User: The target is an ATPase from Gammaproteobacteria, possibly a single domain of it.

Target sequence: MDLTNEERVALTRAVIRMLDSWGAQNSDQVRILCLPDGTPARRINRFRDMNEALPDEPRVNESVEHILGIADALRTTFPANPQMAPIWMHRRNKHLRRRTPLSCMIEDGLSGMVRVRTHLDCAFAWDSSGSSTHA

Starting nanobody, numbered sequentially along the chain: EVQLVESGGGVVQPGGSLRLSCAASGSLSSFNLLYWYRQAAGIERELIATITNGGVTNYVDSVKGRFTISRDNSENTMYLQMNSLRAEDTGLYYCAAAEHSGGGTEEYWGQGTLVTVSS

Folding the sequences together gives this model.
Amino acid sequence: MDLTNEERVALTRAVIRMLDSWGAQNSDQVRILCLPDGTPARRINRFRDMNEALPDEPRVNESVEHILGIADALRTTFPANPQMAPIWMHRRNKHLRRRTPLSCMIEDGLSGMVRVRTHLDCAFAWDSSGSSTHA
Amino acid sequence: EVQLVESGGGVVQPGGSLRLSCAASGSLSSFNLLYWYRQAAGIERELIATITNGGVTNYVDSVKGRFTISRDNSENTMYLQMNSLRAEDTGLYYCAAAEHSGGGTEEYWGQGTLVTVSS
């Protein structure tokens, strides 16, 4: 954990920007971030625009790690066409039981984020290994 | 129920500019994602620009620096400002929107507006 308060605020802003880039509404971001029950959606505006860090809670910290991993995997998946990342988040995906990646993250919480991350990482691993979809 | 209506297309010379509008019949702020596609004859539709409800924009490389997507929630309208137009920008331009609802996503499309870039 050895982040300064300044670093924690910077990380918070980066995480919110990643969620914004996927088209998640404030109310959905509360759920994805696993914020405490009763957290109002407007609290996201404080994380976005103010010098306020996300709560130092185990579930929130875990969600942040998954968000960072998903963002990195999306950059790898769509390196030349970043406009496709938000589209991908909103399209039904057969590997996620025909649910959208965004809905998995909102509705299934940490386990949904793991499923989304695992799918993206598997797709990247196949490309990097030279494995082919034609096999 | 939501309807999207494009306008602003037309004929323009290379190097010229056009501003496309996409008016929504409902609240624009309810959409998670707004975007523009274009389609030239005989070619697959190309996603060219996206803007999220958080205001984050992304562009395909071929329009980056020339096109600007924006939204005005108070007027329920999304825009595409197209500058430095080229012949290859000719095509039918569609606006679209996505709204997350009940575990899925609803997608809405406009009818398209024609942009012709010719000398």

All structures and binding effects here are computed estimates that still need experimental confirmation.

In the binder, N58 in CDR2 rests against target P82 and Q83, and H100 in CDR3 against target S103. Is the interaction likely to be reinforced by N58F+H100Y?

Advisor: No, it is predicted to stay much as it is. F58 also reaches target P86, while Y100 adds target D28 and I106 and hydrogen-bonds to target E107. Contacts lost elsewhere may offset these gains. The starting design remains the baseline.

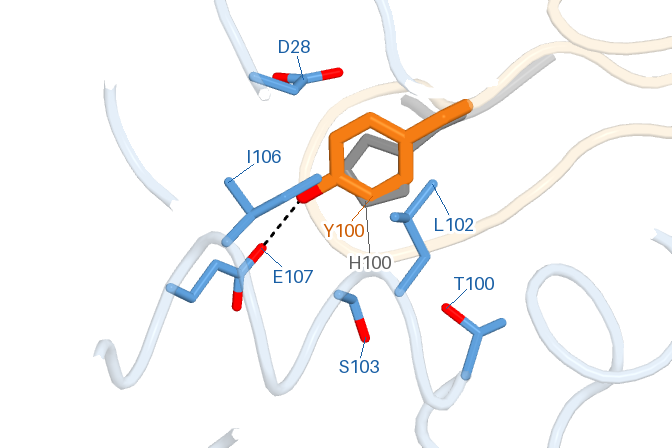
H100Y, with the old side chain gray, the new one orange, and target residues including D28, S103, I106 and E107 blue. Throughout, dashed lines are the polar contacts of just the one model drawn; the text counts only contacts that most of the models share.

User: Binder G54 in CDR2 only grazes target D20, and binder S101 has no steady partner. How does G54R+N58F+H100Y+S101R change affinity?

Advisor: Predicted affinity rises greatly, and all four mutations enter the baseline. F58 and Y100 repeat their contacts. R54 lies against target D20 and R48, despite R48's like charge, and binder S29 and N53 gain hydrogen bonds. The arginines distinguish this candidate from the previous one, and since R101 finds no steady partner, R54 is the likelier contributor.

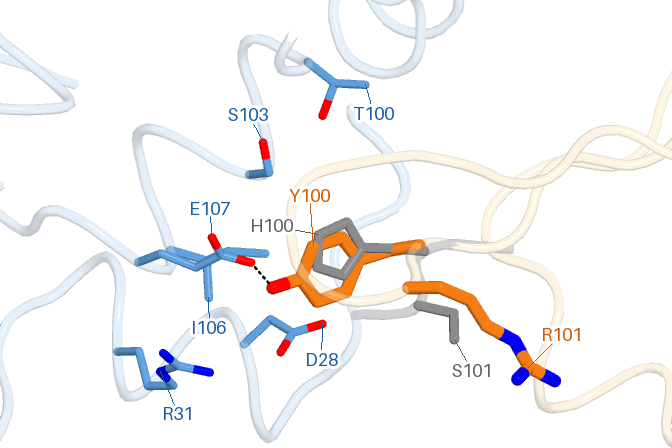
H100Y+S101R with target D28, R31, S103, I106 and E107.

User: Binder S29 hydrogen-bonds through its backbone to target Q25, and binder T50 bonds to target Q83. Changing these along with the new R54 and F58 gives S29R+T50V+R54K+F58T: good idea or bad idea?

Advisor: Neither, really. Predicted binding holds steady, and the baseline stays. K54 keeps target D20 and R48 and bonds to N26. V50 meets target Q83, P86 and I87, perhaps compensating as T58 retains only Q83 and R29 loses contact.

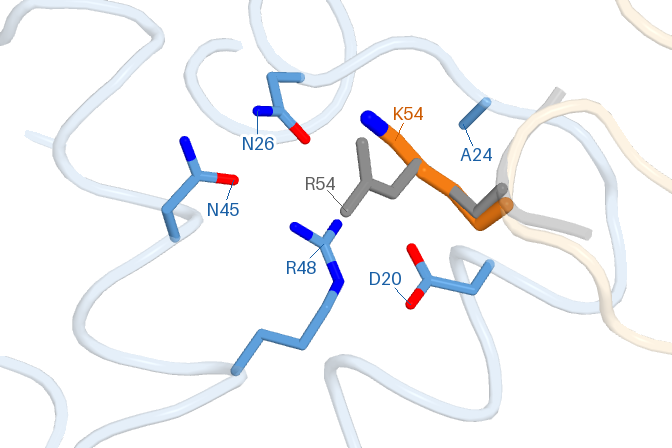
R54K among target D20, N26 and R48.

User: In binder CDR1, S30 brushes target Q25, N32 bonds to target G23's backbone, and L33 sits on target P86 and H90. Binder G103's backbone bonds to target S103 and E107. Is S30R+N32S+L33V+G103D likely to reinforce the interaction?

Advisor: No, it is predicted to undermine it severely, leaving no reliable pose. Shorter side chains at 32 and 33 may fall short of their partners, and D103 could repel target E107.

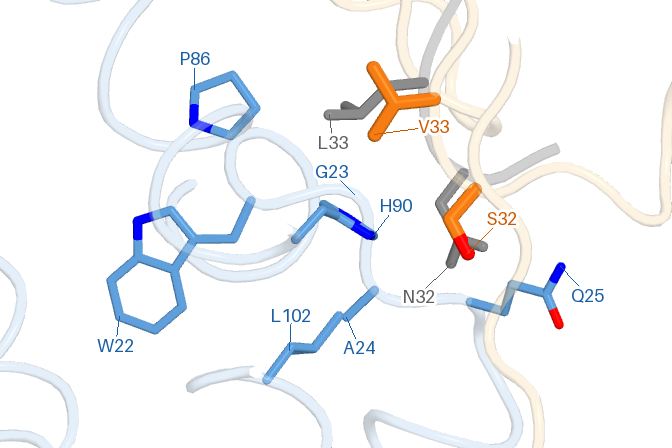
L33V+N32S near target G23, P86 and H90.

User: Binder Y100 contacts target D28, S103, I106 and E107, while binder T105, also in CDR3, bonds to target H90's backbone. What does Y100K+T105W do to affinity?

Advisor: It probably lowers it sharply, and the modelled placement is uncertain. Lysine lacks the ring's packing surface, and tryptophan may crowd target H90.

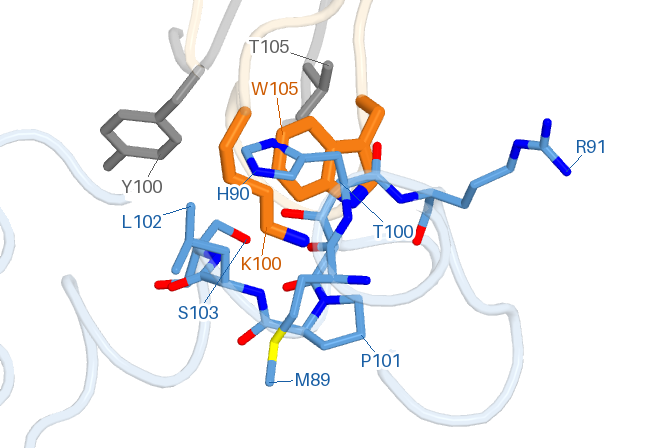
T105W+Y100K laid onto the baseline pose, near target H90, R91 and S103.

User: Binder T52 in CDR2 bonds to target D20's backbone and touches S21 and G23. Binder Y59 and G102 skim target Q83 and E107, respectively. Is T52L+Y59T+G102N+T105H a good idea?

Advisor: A bad one: predicted binding drops steeply, with no dependable pose. Leucine has no hydroxyl to offer the target backbone, and histidine may be too bulky at 105, though neither is isolated.

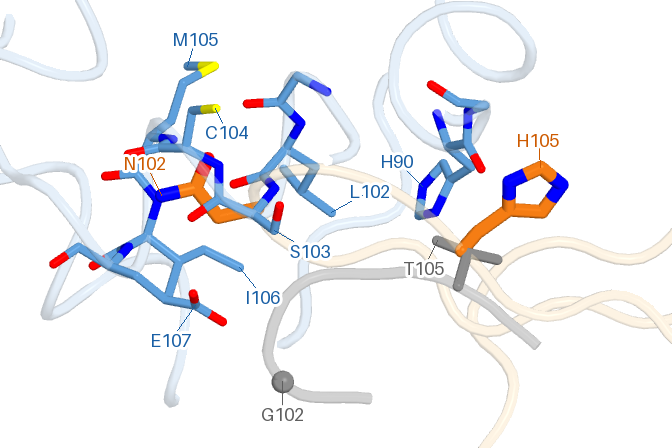
T105H+G102N laid onto the baseline pose, beside target H90, S103 and E107.

User: Binder R54 lies against target D20 and R48, and binder Y59 hardly reaches target Q83. Is R54W+Y59H likely to strengthen the interaction?

Advisor: No, it is expected to weaken greatly, and the binder has no clear placement. A rigid indole may suit this charged patch poorly, though Y59H could also contribute.

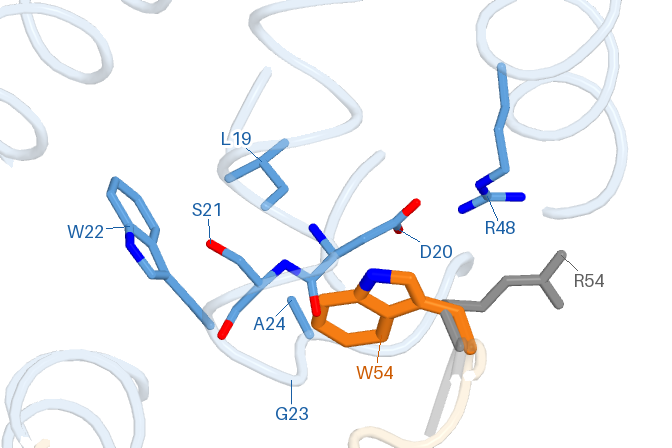
R54W laid onto the baseline pose, near target D20 and R48.

User: Binder T52 and R54 both meet target D20, binder G102 grazes target E107, and binder E106 has no steady partner. How does T52S+R54N+G102R+E106D change affinity?

Advisor: Computed affinity is about unchanged, so the baseline stays. S52 preserves the bond to target D20's backbone, and N54 also bonds to D20, suggesting that smaller polar residues can serve here. R102 sits near the like-charged target R31, and D106 stays uninvolved.

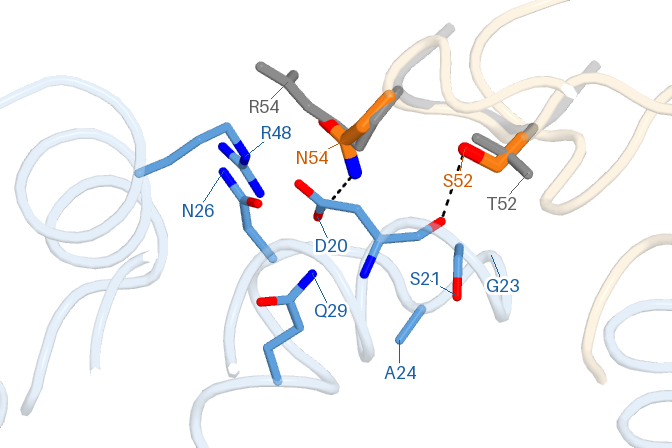
R54N+T52S with target D20, S21, G23 and R48.

User: Binder N32 and L33 both lean on target H90, while R54 covers target D20 and Y100 target I106. N32F+L33I+R54D+Y100Q: good or bad for binding?

Advisor: Bad; predicted binding falls a long way, and no trustworthy pose emerges. Possible causes include F32's inability to hydrogen-bond through its side chain, repulsion between D54 and target D20, and the lost ring at 100.

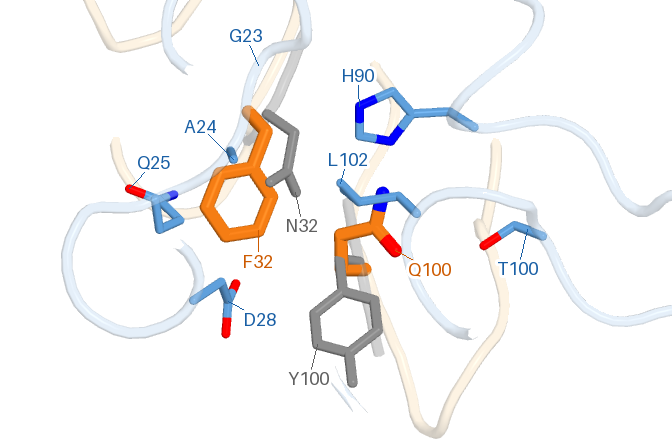
Y100Q+N32F laid onto the baseline pose, with target G23, D28 and H90.

User: Binder S30 and F31 in CDR1 only brush target Q25. Is the interaction likely to be reinforced by S30G+F31Y?

Advisor: No, it is predicted to weaken. Both new residues still just brush Q25, so the contacts don't explain the loss.

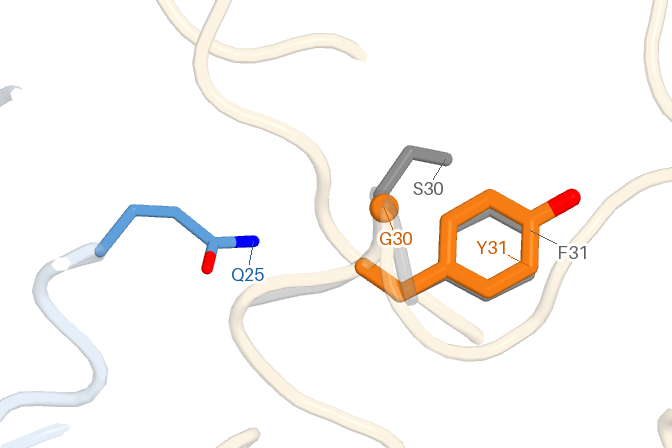
S30G+F31Y beside target Q25.

User: Binder R54 meets target D20 and R48, F58 covers target P82, Q83 and P86, G102 skims target E107, and T105 holds target H90. How does R54W+F58P+G102H+T105L affect affinity?

Advisor: Predicted affinity falls sharply, and the binder docks differently. W54 now meets target M18, L68 and A71, P58 target A10, H102 target E65, and L105 the target's N-terminal end. The move suggests that the altered loops no longer suit the original site.

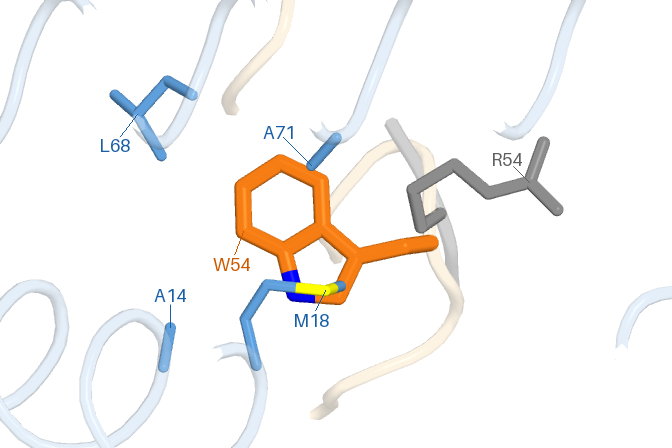
R54W with the baseline binder laid onto the candidate's pose, near target M18, L68 and A71.

User: Binder Y100 spans target D28, S103, I106 and E107, while binder G104 lightly touches target R92, T100 and S103. Is Y100V+G104Y a good idea or a bad one?

Advisor: Bad, with a large expected drop in binding and an uncertain pose. Valine lacks tyrosine's reach and hydroxyl, and the loop may need glycine's small size or flexibility at 104.

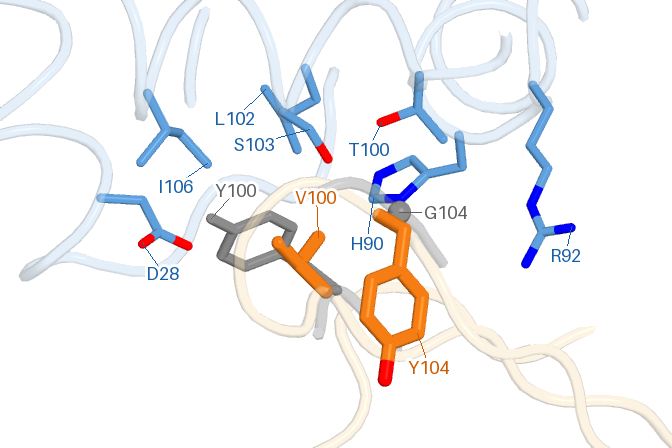
Y100V+G104Y with target D28, R92, S103 and I106.

User: Binder N32, T50 and T52 hydrogen-bond to target G23, Q83 and D20, respectively, and binder Y35 grazes target I87. Is N32H+Y35L+T50Q+T52H likely to reinforce the interaction?

Advisor: No, the prediction is much weaker binding with no settled placement. Larger side chains may not fit where the small polar ones approach the target closely.

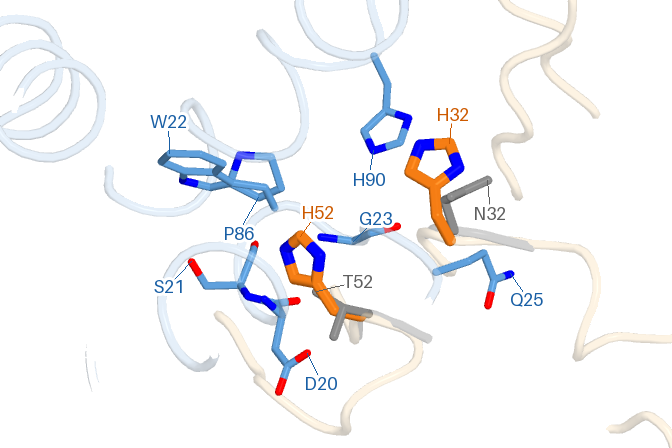
T52H+N32H laid onto the baseline pose, near target D20, G23 and H90.

User: Binder N53 in CDR2 bonds to target Q25 and A24's backbone, next to R54 on target D20 and R48. Binder S30 and G104 make only glancing contacts. How does S30L+N53Y+R54Y+G104H change affinity?

Advisor: It is expected to lower it greatly, and the pose is too uncertain to read. Adjacent tyrosines might crowd this polar patch, or losing G104 might distort CDR3.

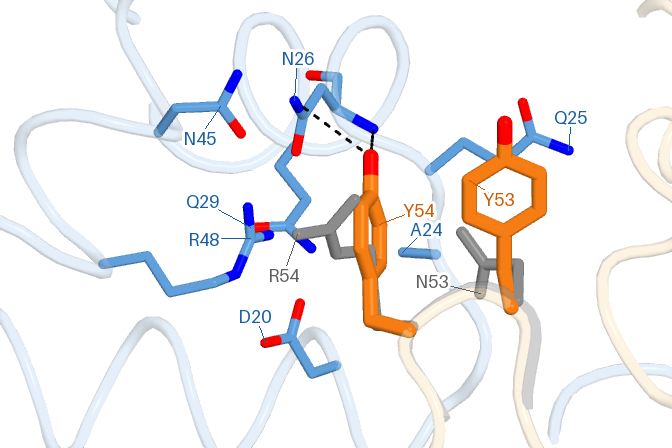
R54Y+N53Y with target D20, A24, Q25 and R48.

User: Binder G102 skims target E107, and binder T105 touches target H90 and bonds to its backbone. G102R+T105S: good idea or bad idea?

Advisor: Good idea; predicted affinity rises, and both mutations join the baseline. Yet R102 only skims target E107, and S105 loses the hydrogen bond, just brushing target H90, R92 and T100. Binder L33 regains target I87, but it does so in neutral candidates too, so the contacts don't clearly explain the gain.

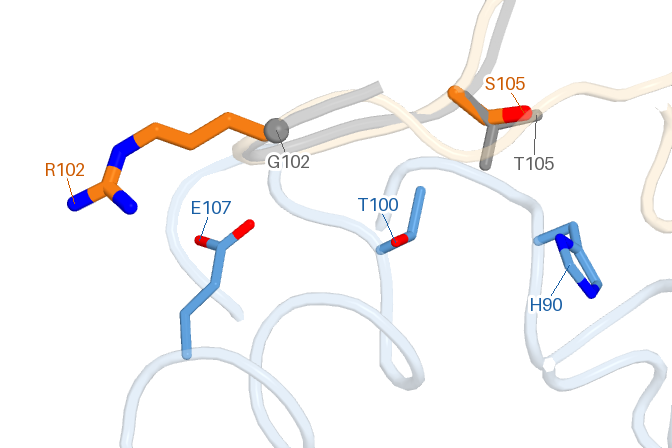
T105S+G102R near target H90, T100 and E107.

User: Binder Y100 still bonds to target E107 and covers D28, S103 and I106, and binder G104 grazes target R92, T100 and S103. Is Y100I+G104T likely to strengthen the interaction?

Advisor: No, it is predicted to weaken severely, without a reliable pose. Isoleucine cannot supply tyrosine's hydrogen bond, and branched threonine may restrict the loop.

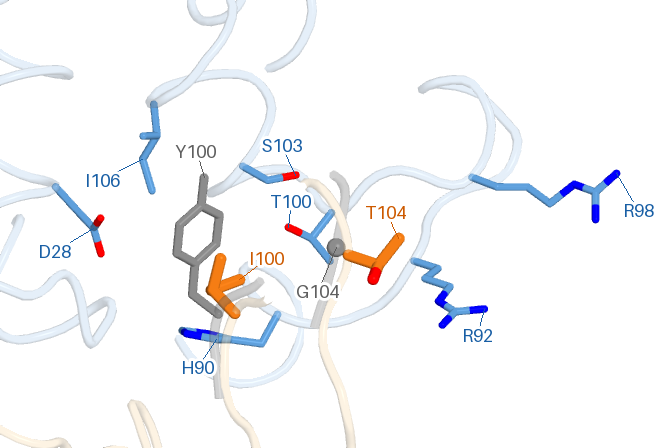
Y100I+G104T with target D28, R92, S103 and I106.

User: Binder L33 nestles against target P86, I87 and H90, N53 bonds to target Q25, and Y100 bonds to target E107, which R102 skims. What does L33Y+N53L+Y100S+R102K do to affinity?

Advisor: Computed affinity drops steeply, and the placement is unclear. Y33 may be too large, while L53 and S100 probably give up polar contacts.

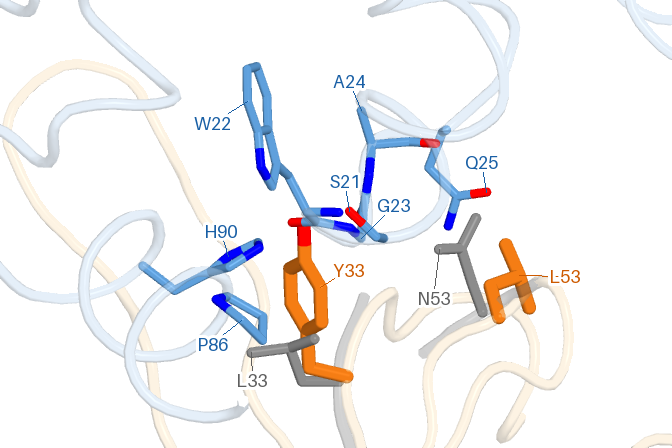
L33Y+N53L laid onto the baseline pose, by target G23, Q25, P86 and H90.

User: Binder S29's backbone bonds to target Q25, and binder L33 contacts target P86, I87 and H90. Is S29N+L33H good or bad for binding?

Advisor: Bad; predicted binding drops greatly, with no dependable pose. Polar histidine probably replaces leucine poorly on this largely nonpolar patch. S29N seems the lesser suspect, since a neutral candidate carries arginine there.

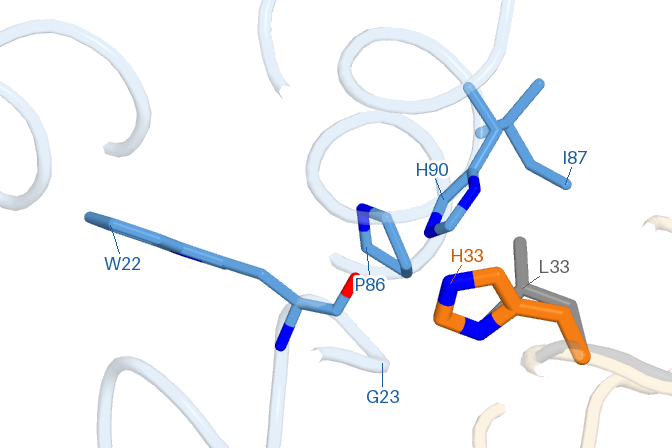
L33H laid onto the baseline pose, beside target P86, I87 and H90.

User: Which design comes out best, and what does this target want from a binder?

Advisor: The best carries G54R+N58F+H100Y+S101R+G102R+T105S. It has a confidently modelled interface and is predicted to bind far better than the starting nanobody.

Its sequence: EVQLVESGGGVVQPGGSLRLSCAASGSLSSFNLLYWYRQAAGIERELIATITNRGVTFYVDSVKGRFTISRDNSENTMYLQMNSLRAEDTGLYYCAAAEYRRGGSEEYWGQGTLVTVSS

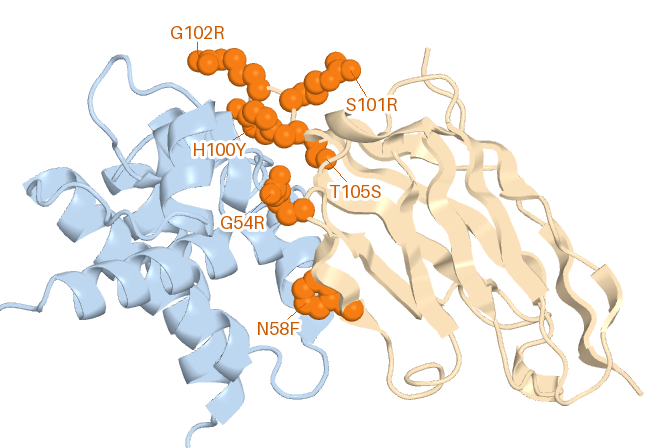
The whole final complex, with the target pale blue, the binder pale orange and side chains that differ from the start as orange spheres.

The predictions favor small polar binder residues along the target's D20 to Q25 stretch: asparagine at 32 and 53, and threonine or serine at 52. At binder 54 they favor arginine, with lysine and asparagine tolerated. The target's P82 to H90 helix takes mostly nonpolar packing from binder L33, Y35, L47 and F58. Every candidate replacing L33 fares much worse, whereas positions 50 and 58 allow some variation.

In CDR3, the predictions favor keeping Y100 against target D28, S103, I106 and E107, although introducing it alongside F58 brings no gain until the arginines at 54 and 101 join them. They also favor G103, whose backbone bonds to the target, glycine at 104, and R102 paired with a small serine at 105.

They disfavor bulky replacements at binder 32, 52, 53, 104 and 105, and aromatic residues or aspartate at 54. Because every candidate combines mutations, these preferences for individual positions remain inferences.